Designing a minibinder against a Burkholderiaceae DUF600 family protein

The chemical problem at this site was one of matching a mixed surface. The target, a DUF600 family protein from Burkholderiaceae, presented exposed backbone, serine and threonine hydroxyls, charged side chains and patches of hydrocarbon. Polar groups give up water when they are covered, so a binder has to offer them replacement partners while also fitting the greasy parts. Nothing here was made or assayed: all structures and outcomes were computed.

Target sequence: MNDHATELVIALAKHVIGQMQITFSGWSEVYIRFDAPSDFQHGVRASYATTSGVQLISTTQHRDFIDGIMRIGTQLRDALSNNGRKFCVGLLRANSRFSYRMDYEWDDPTKWNITKLNGASGFPDGLDALAPLD

Starting 77-residue binder: MSEVESIAKEFLEIAKTGTEEEVQEAIVKIAKILIKKYAKDPYLADLVEELRKIAKNPEKYKVEEVIDVIEELLSRR

The starting model bound mainly through its fourth helix. Binder Glu71 hydrogen-bonded to target Ser58, Thr59 and Thr60, while binder Glu72 formed a salt bridge with target Arg45. Binder Ser75 and Arg77 paired backbone to backbone with target Val44 and His42, respectively. Elsewhere, binder Glu5 formed a salt bridge with target Arg63, and binder Tyr43 rested against target Pro37, Gln41 and His42. Each variant was compared with the parent sequence, meaning the best design at that point.

1. Asp68Glu was predicted to be helpful. In the binder's fourth helix, Asp68 had only grazed target Leu117. Glutamate lay against target Leu56, Thr115, Lys116 and Leu117, hydrogen-bonding to Thr115 and the Lys116 backbone. The extra methylene probably brought this loop within reach, although binder Glu72 lost its own bond to target Thr115. Glu68 entered the parent sequence.

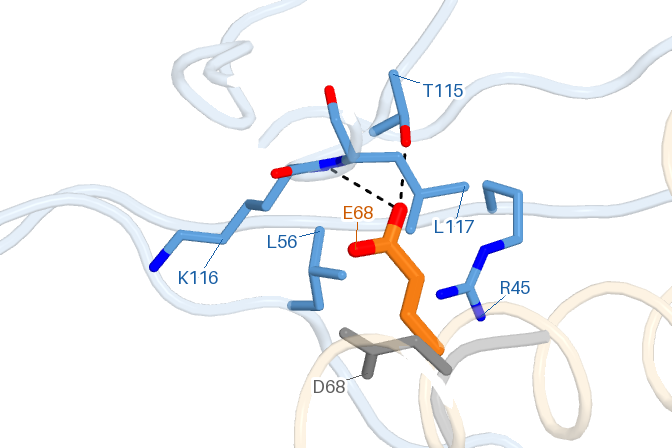
Asp68Glu near target Leu56, Thr115, Lys116 and Leu117, with the old side chain gray, the new one orange and target residues blue. Only one of the repeated predictions is pictured each time, with dashes for its possible hydrogen bonds; the text goes by what most predictions agree on, which may be fewer bonds.

2. With Glu71Asp, the modelled interaction got stronger. This fourth-helix position kept its hydrogen bonds to target Ser58, Thr60 and the backbone of Thr59 and Thr60. Meanwhile binder Ala8 and Leu12 came against target Thr60, and Leu12 also met target Gln61. The shorter acid may have let the first helix settle closer. Asp71 was kept.

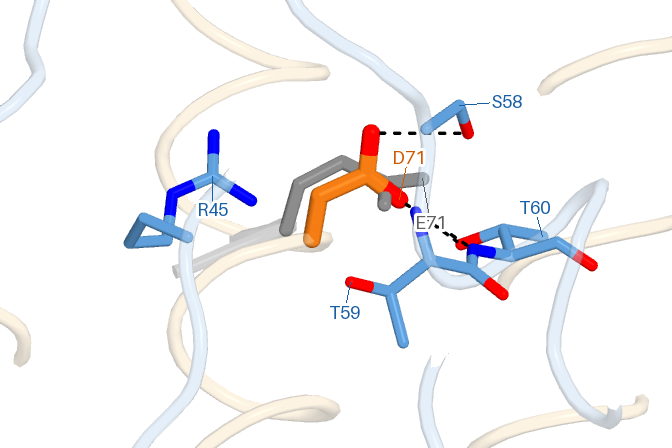
Glu71Asp beside target Ser58, Thr59 and Thr60.

3. Leu74Ile was predicted to be harmful. Leucine, near the end of the fourth helix, had touched target Thr59 and Thr60, whereas isoleucine reached only Thr59. Binder Ser75 also lost its backbone pairing with target Val44. Branching next to the backbone may have disturbed the local fit, and leucine stayed.

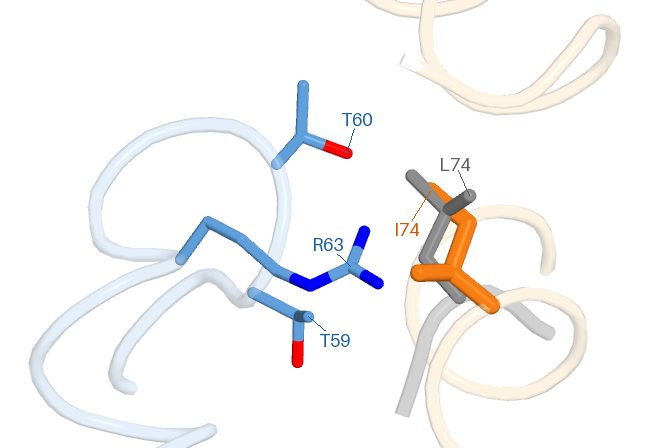
Leu74Ile with target Thr59, Thr60 and Arg63.

4. Glu68His made the modelled interaction much weaker. Histidine still touched target Leu56 and Leu117, but lost glutamate's hydrogen bonds to target Thr115 and the Lys116 and Leu117 backbone. Apparently this loop needed well-placed acceptors, which the stiffer ring could not supply. Glu68 was retained.

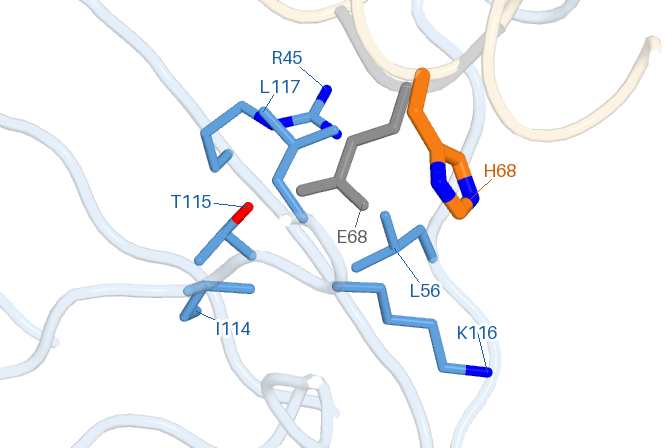
Glu68His with target Leu56, Thr115, Lys116 and Leu117.

5. Ser75Gly was predicted to be very harmful. At the end of the fourth helix, serine had bonded to the target Val44 backbone through both its own backbone and its side chain, and had touched target Thr59. The glycine variant could not be placed reliably, so its contacts were unknown. Losing the hydroxyl and loosening the helix were plausible causes. Ser75 stayed.

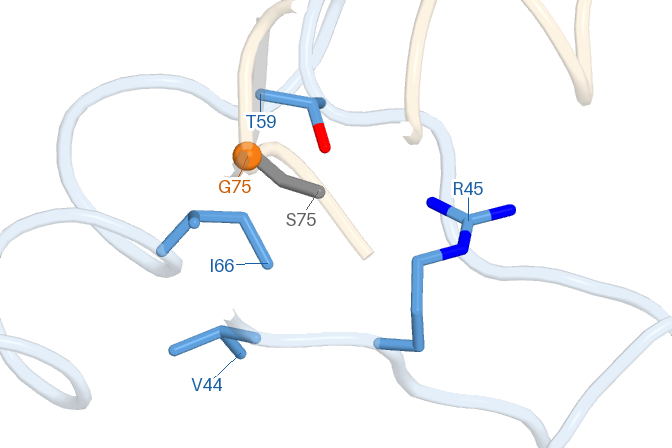
Ser75Gly, laid onto the earlier design's pose, near target Val44, Arg45 and Thr59.

6. Glu5Asp strengthened the modelled interaction. Both acids formed a salt bridge from the first helix to target Arg63. The backbone of binder Leu74 now bonded to that arginine too, although Leu74 lost contact with target Thr60 and binder Glu68 lost its bond to the target Leu117 backbone. The shorter acid perhaps held Arg63 in a better position. Asp5 was carried forward.

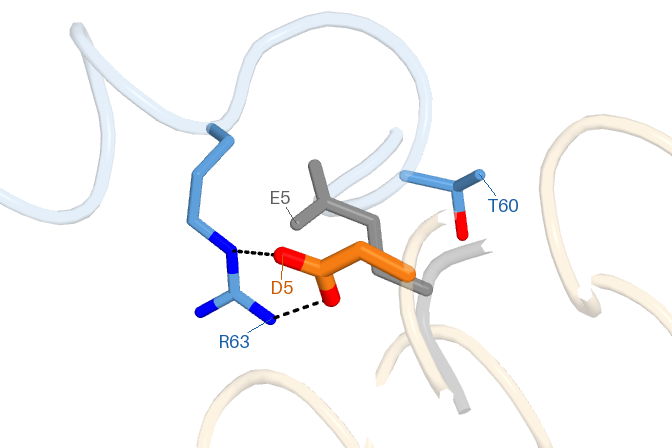
Glu5Asp with target Thr60 and Arg63.

7. Ser75Gly, now alongside Asp5, was again predicted to be very harmful. Serine had still been bonded to target Val44 and touching target Thr59, and the glycine model again had no trustworthy placement. The change in the first helix apparently did not make serine dispensable, and the parent sequence stood.

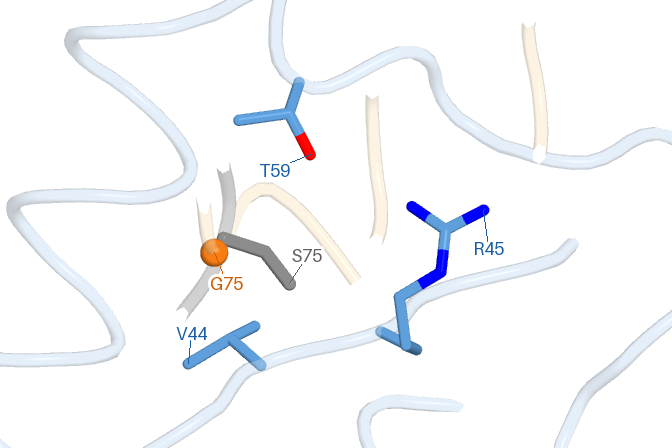
Ser75Gly, superimposed on the earlier design's pose, with target Val44, Arg45 and Thr59.

8. The modelled interaction got much weaker with Leu74Met. The backbone bond to target Arg63 disappeared, and methionine only brushed target Thr59, Thr60 and Arg63. Binder Ala8 and Leu12 lost contact with target Thr60 and Gln61, respectively. The longer, flexible chain may have unsettled the fit, despite a regained salt bridge from binder Glu72 to target Arg45. It was dropped.

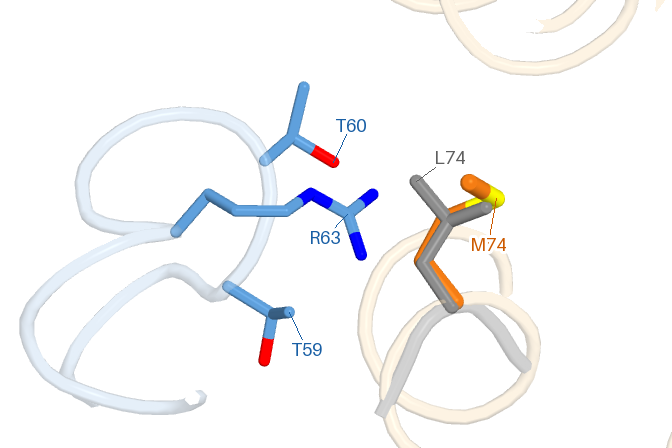
Leu74Met beside target Thr59, Thr60 and Arg63.

9. Tyr43Gln + Glu65Ile was predicted to be strongly harmful. In a binder loop, tyrosine had covered target Pro37 and Gln41 and bonded to the target His42 backbone, whereas glutamine scarcely reached Gln41. In the fourth helix, isoleucine did not keep glutamate's contact with target Leu117. Binder Glu68 also let go of target Thr115. Either mutation could have been responsible, and neither was kept.

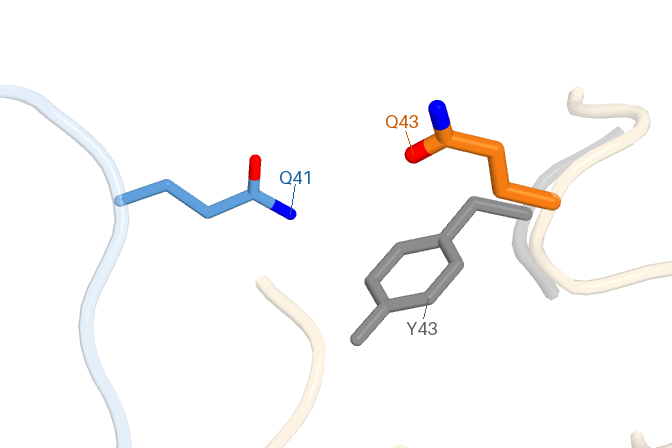
Tyr43Gln near target Gln41, with the old binder laid onto the new pose.

10. Asp71Asn weakened the modelled interaction sharply. The amide retained the hydrogen bonds around target Ser58, Thr59 and Thr60, but binder Ala8 and Leu12 lost their target contacts. Thr59 and Thr60 begin a target helix, where exposed backbone NH groups favor a negative charge. That could explain why either acid appeared to suit the spot better than a neutral amide. Asp71 remained.

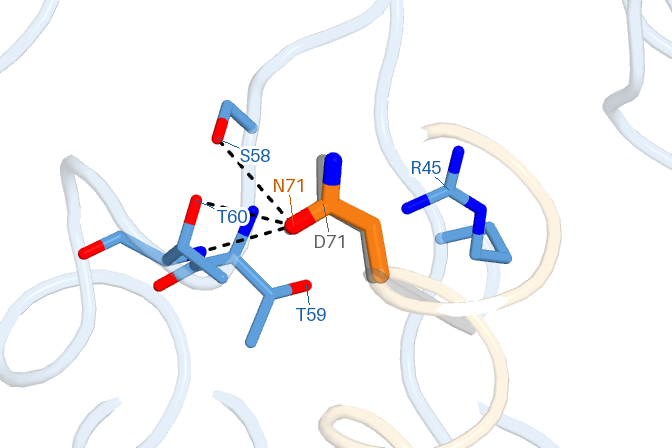
Asp71Asn facing target Ser58, Thr59 and Thr60.

11. For Leu12Lys, the predicted harm was large. Lysine hydrogen-bonded to target Thr60 but gave up leucine's packing against target Thr60 and Gln61. Binder Ala8 also left Thr60, and the bond from binder Leu74 to target Arg63 disappeared. This first-helix position seemed better suited to hydrocarbon than to a charge, so leucine stayed.

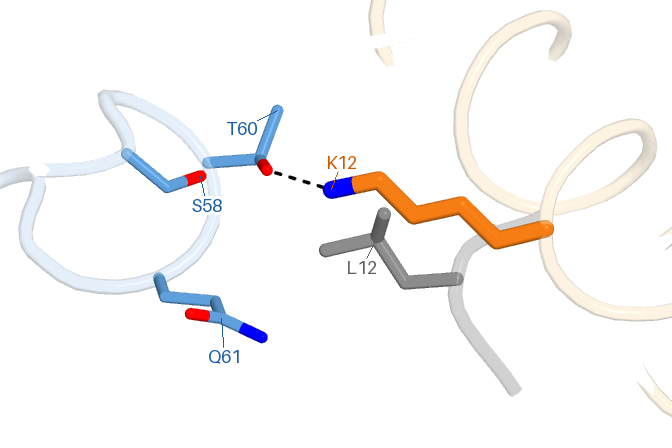
Leu12Lys with target Ser58, Thr60 and Gln61.

12. Leu74His left the modelled interaction far weaker. In place of leucine's backbone bond to target Arg63, histidine lay against target Thr59 and Thr60 and hydrogen-bonded to Thr60 and Arg63. However, binder Asp71 lost its backbone bond to target Thr59, and binder Arg77 lost a salt bridge with target Asp67. The new contacts may have cost the neighbors their geometry. Histidine was discarded.

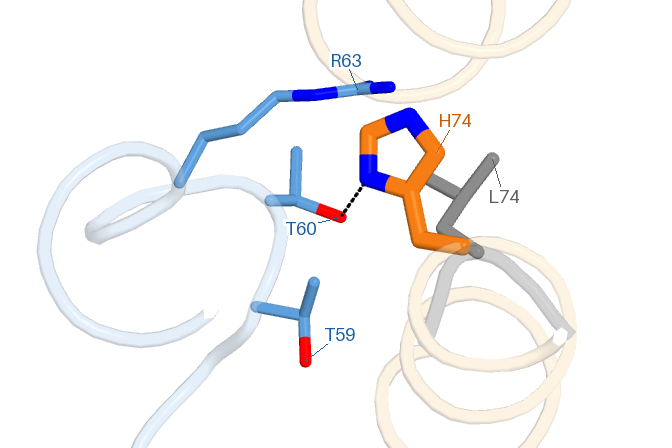
Leu74His among target Thr59, Thr60 and Arg63.

13. Leu74Tyr was also predicted to be very harmful. The ring rested on target Thr59, Thr60 and Arg63, but the backbone bond to Arg63 was gone and binder Leu12 no longer touched target Thr60. Its bulk may have interfered with the neighboring helix. The parent sequence kept leucine.

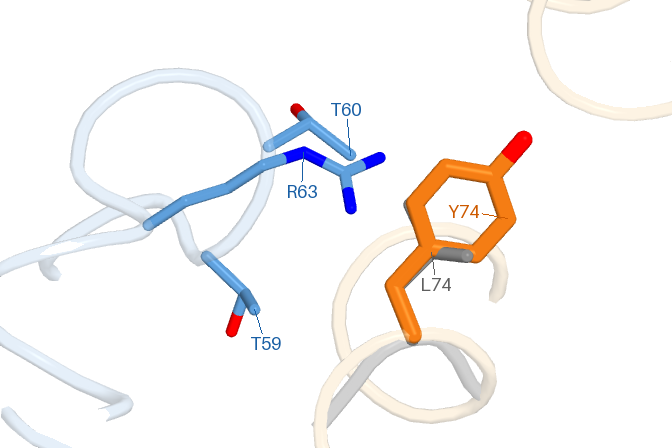
Leu74Tyr against target Thr59, Thr60 and Arg63.

14. Lys9Leu + Pro42Ser made the modelled interaction stronger. In the first helix, lysine had hardly met target Thr60, while leucine settled against it, joining binder Ala8 and Leu12. Neither proline nor serine at loop position 42 made a steady target contact. Hydrophobic cover for the threonine was a plausible explanation, but the mutations were never separated. Both were carried forward.

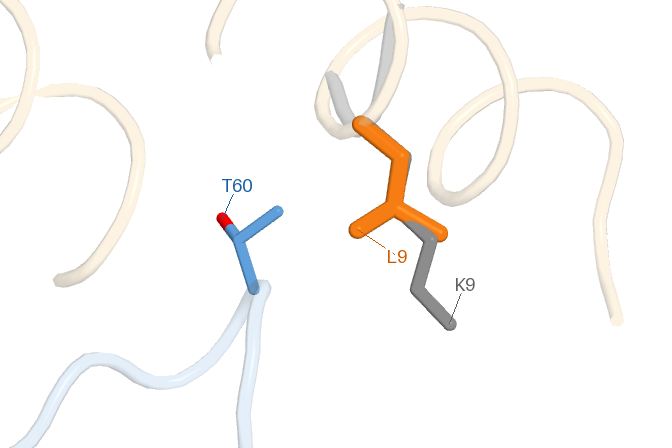
Lys9Leu next to target Thr60.

15. Ser75Gly, in this updated parent sequence, was predicted to be severely harmful. Glycine kept the backbone pairing with target Val44 but lost serine's side-chain bond and its contact with target Thr59. The binder shifted, and its Ala8, Tyr43 and Glu68 each lost interactions. Backbone pairing alone appeared insufficient to hold the pose, so Ser75 stayed.

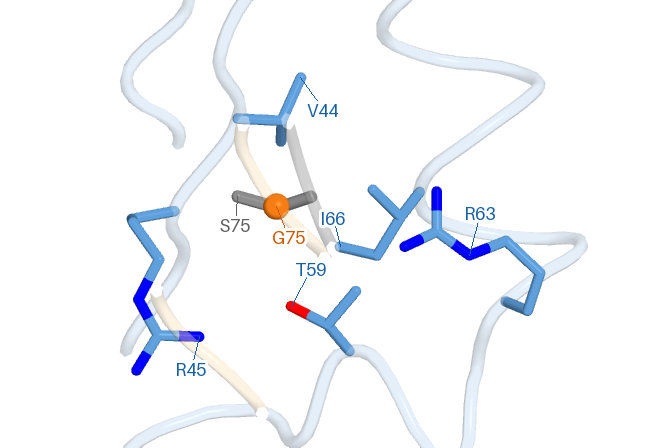
Ser75Gly with target Val44, Arg45 and Thr59.

16. The modelled interaction became much weaker with Leu74Thr. Threonine preserved the backbone bond to target Arg63 and added hydrogen bonds to target Thr59, Thr60 and Arg63, while binder Asp71 lost its packing against Thr59. These contacts did not readily explain so large a decline. Threonine's poorer helix propensity may have contributed. It was not adopted.

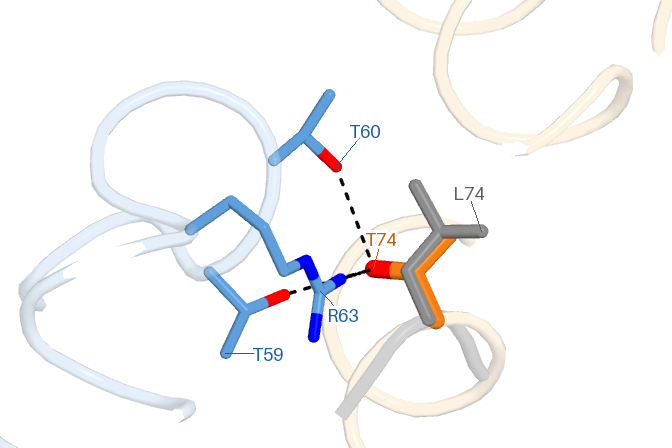
Leu74Thr beside target Thr59, Thr60 and Arg63.

17. Ile7Val was predicted to be harmless, with no clear benefit. Neither residue made steady contact with the target from this first-helix position, consistent with a methyl group mattering little there. The parent sequence kept Ile7.

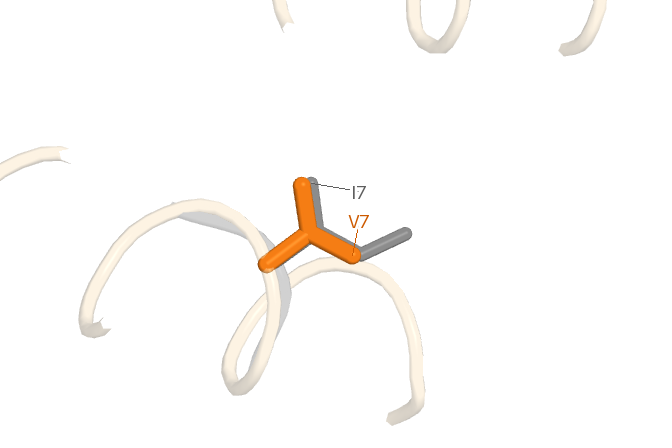
Ile7Val, with no target residue close enough to be drawn.

18. Leu12Val + Leu74Met was predicted to be harmful. The shorter valine still touched target Gln61 but no longer reached target Thr60. Methionine kept the backbone bond to target Arg63 and also lay against that residue. The decline was milder than with Leu74Met alone, but the parent sequence had changed in between, so the blame could not be apportioned. Both leucines stayed.

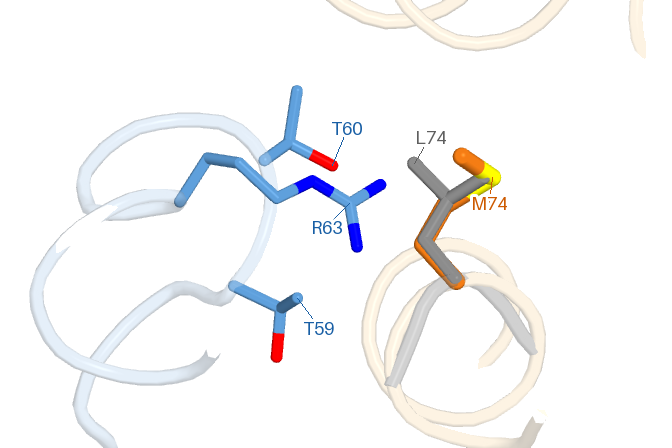
Leu74Met with target Thr59, Thr60 and Arg63.

The best design overall was variant 14, carrying Glu5Asp + Lys9Leu + Pro42Ser + Asp68Glu + Glu71Asp. Its modelled interaction was much stronger than the starting design's, and its interface was predicted with confidence.

Final sequence: MSEVDSIALEFLEIAKTGTEEEVQEAIVKIAKILIKKYAKDSYLADLVEELRKIAKNPEKYKVEEVIEVIDELLSRR

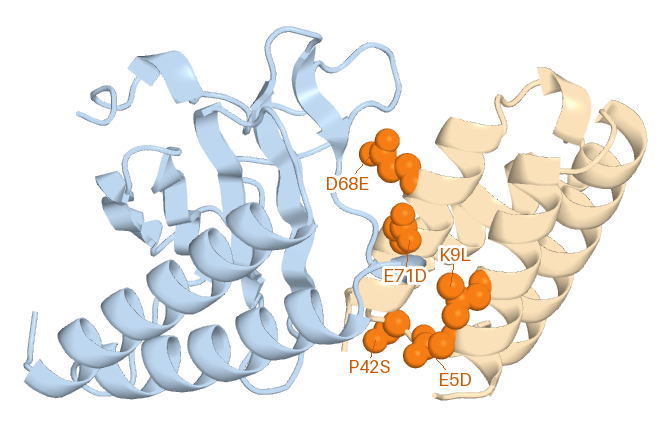
The whole final complex, with the target pale blue, the binder pale orange and side chains that differ from the start shown as orange spheres.

For this target, the predictions favored acids of the right length. Binder position 71 did best with aspartate at target Ser58, Thr59 and Thr60, and position 5 with aspartate at target Arg63. Position 68 preferred the longer glutamate, which reached target Thr115 and the Lys116 backbone. Around target Thr60 and Gln61, the favored surface was hydrophobic: binder Ala8, Leu12 and probably Leu9.

The predictions also favored binder Ser75 for its bonds to the target Val44 backbone, and leucine at binder position 74 over every replacement tried, possibly because its shape and helix preference supported its neighbors. Binder Tyr43, Glu65, Glu72 and Arg77 contacted the target in the final model but were never tested individually. The choices to avoid were glycine at binder position 75, histidine at 68, asparagine at 71 and lysine at 12. Polar or aromatic residues at 74 were disfavored too, even when they added contacts in the model.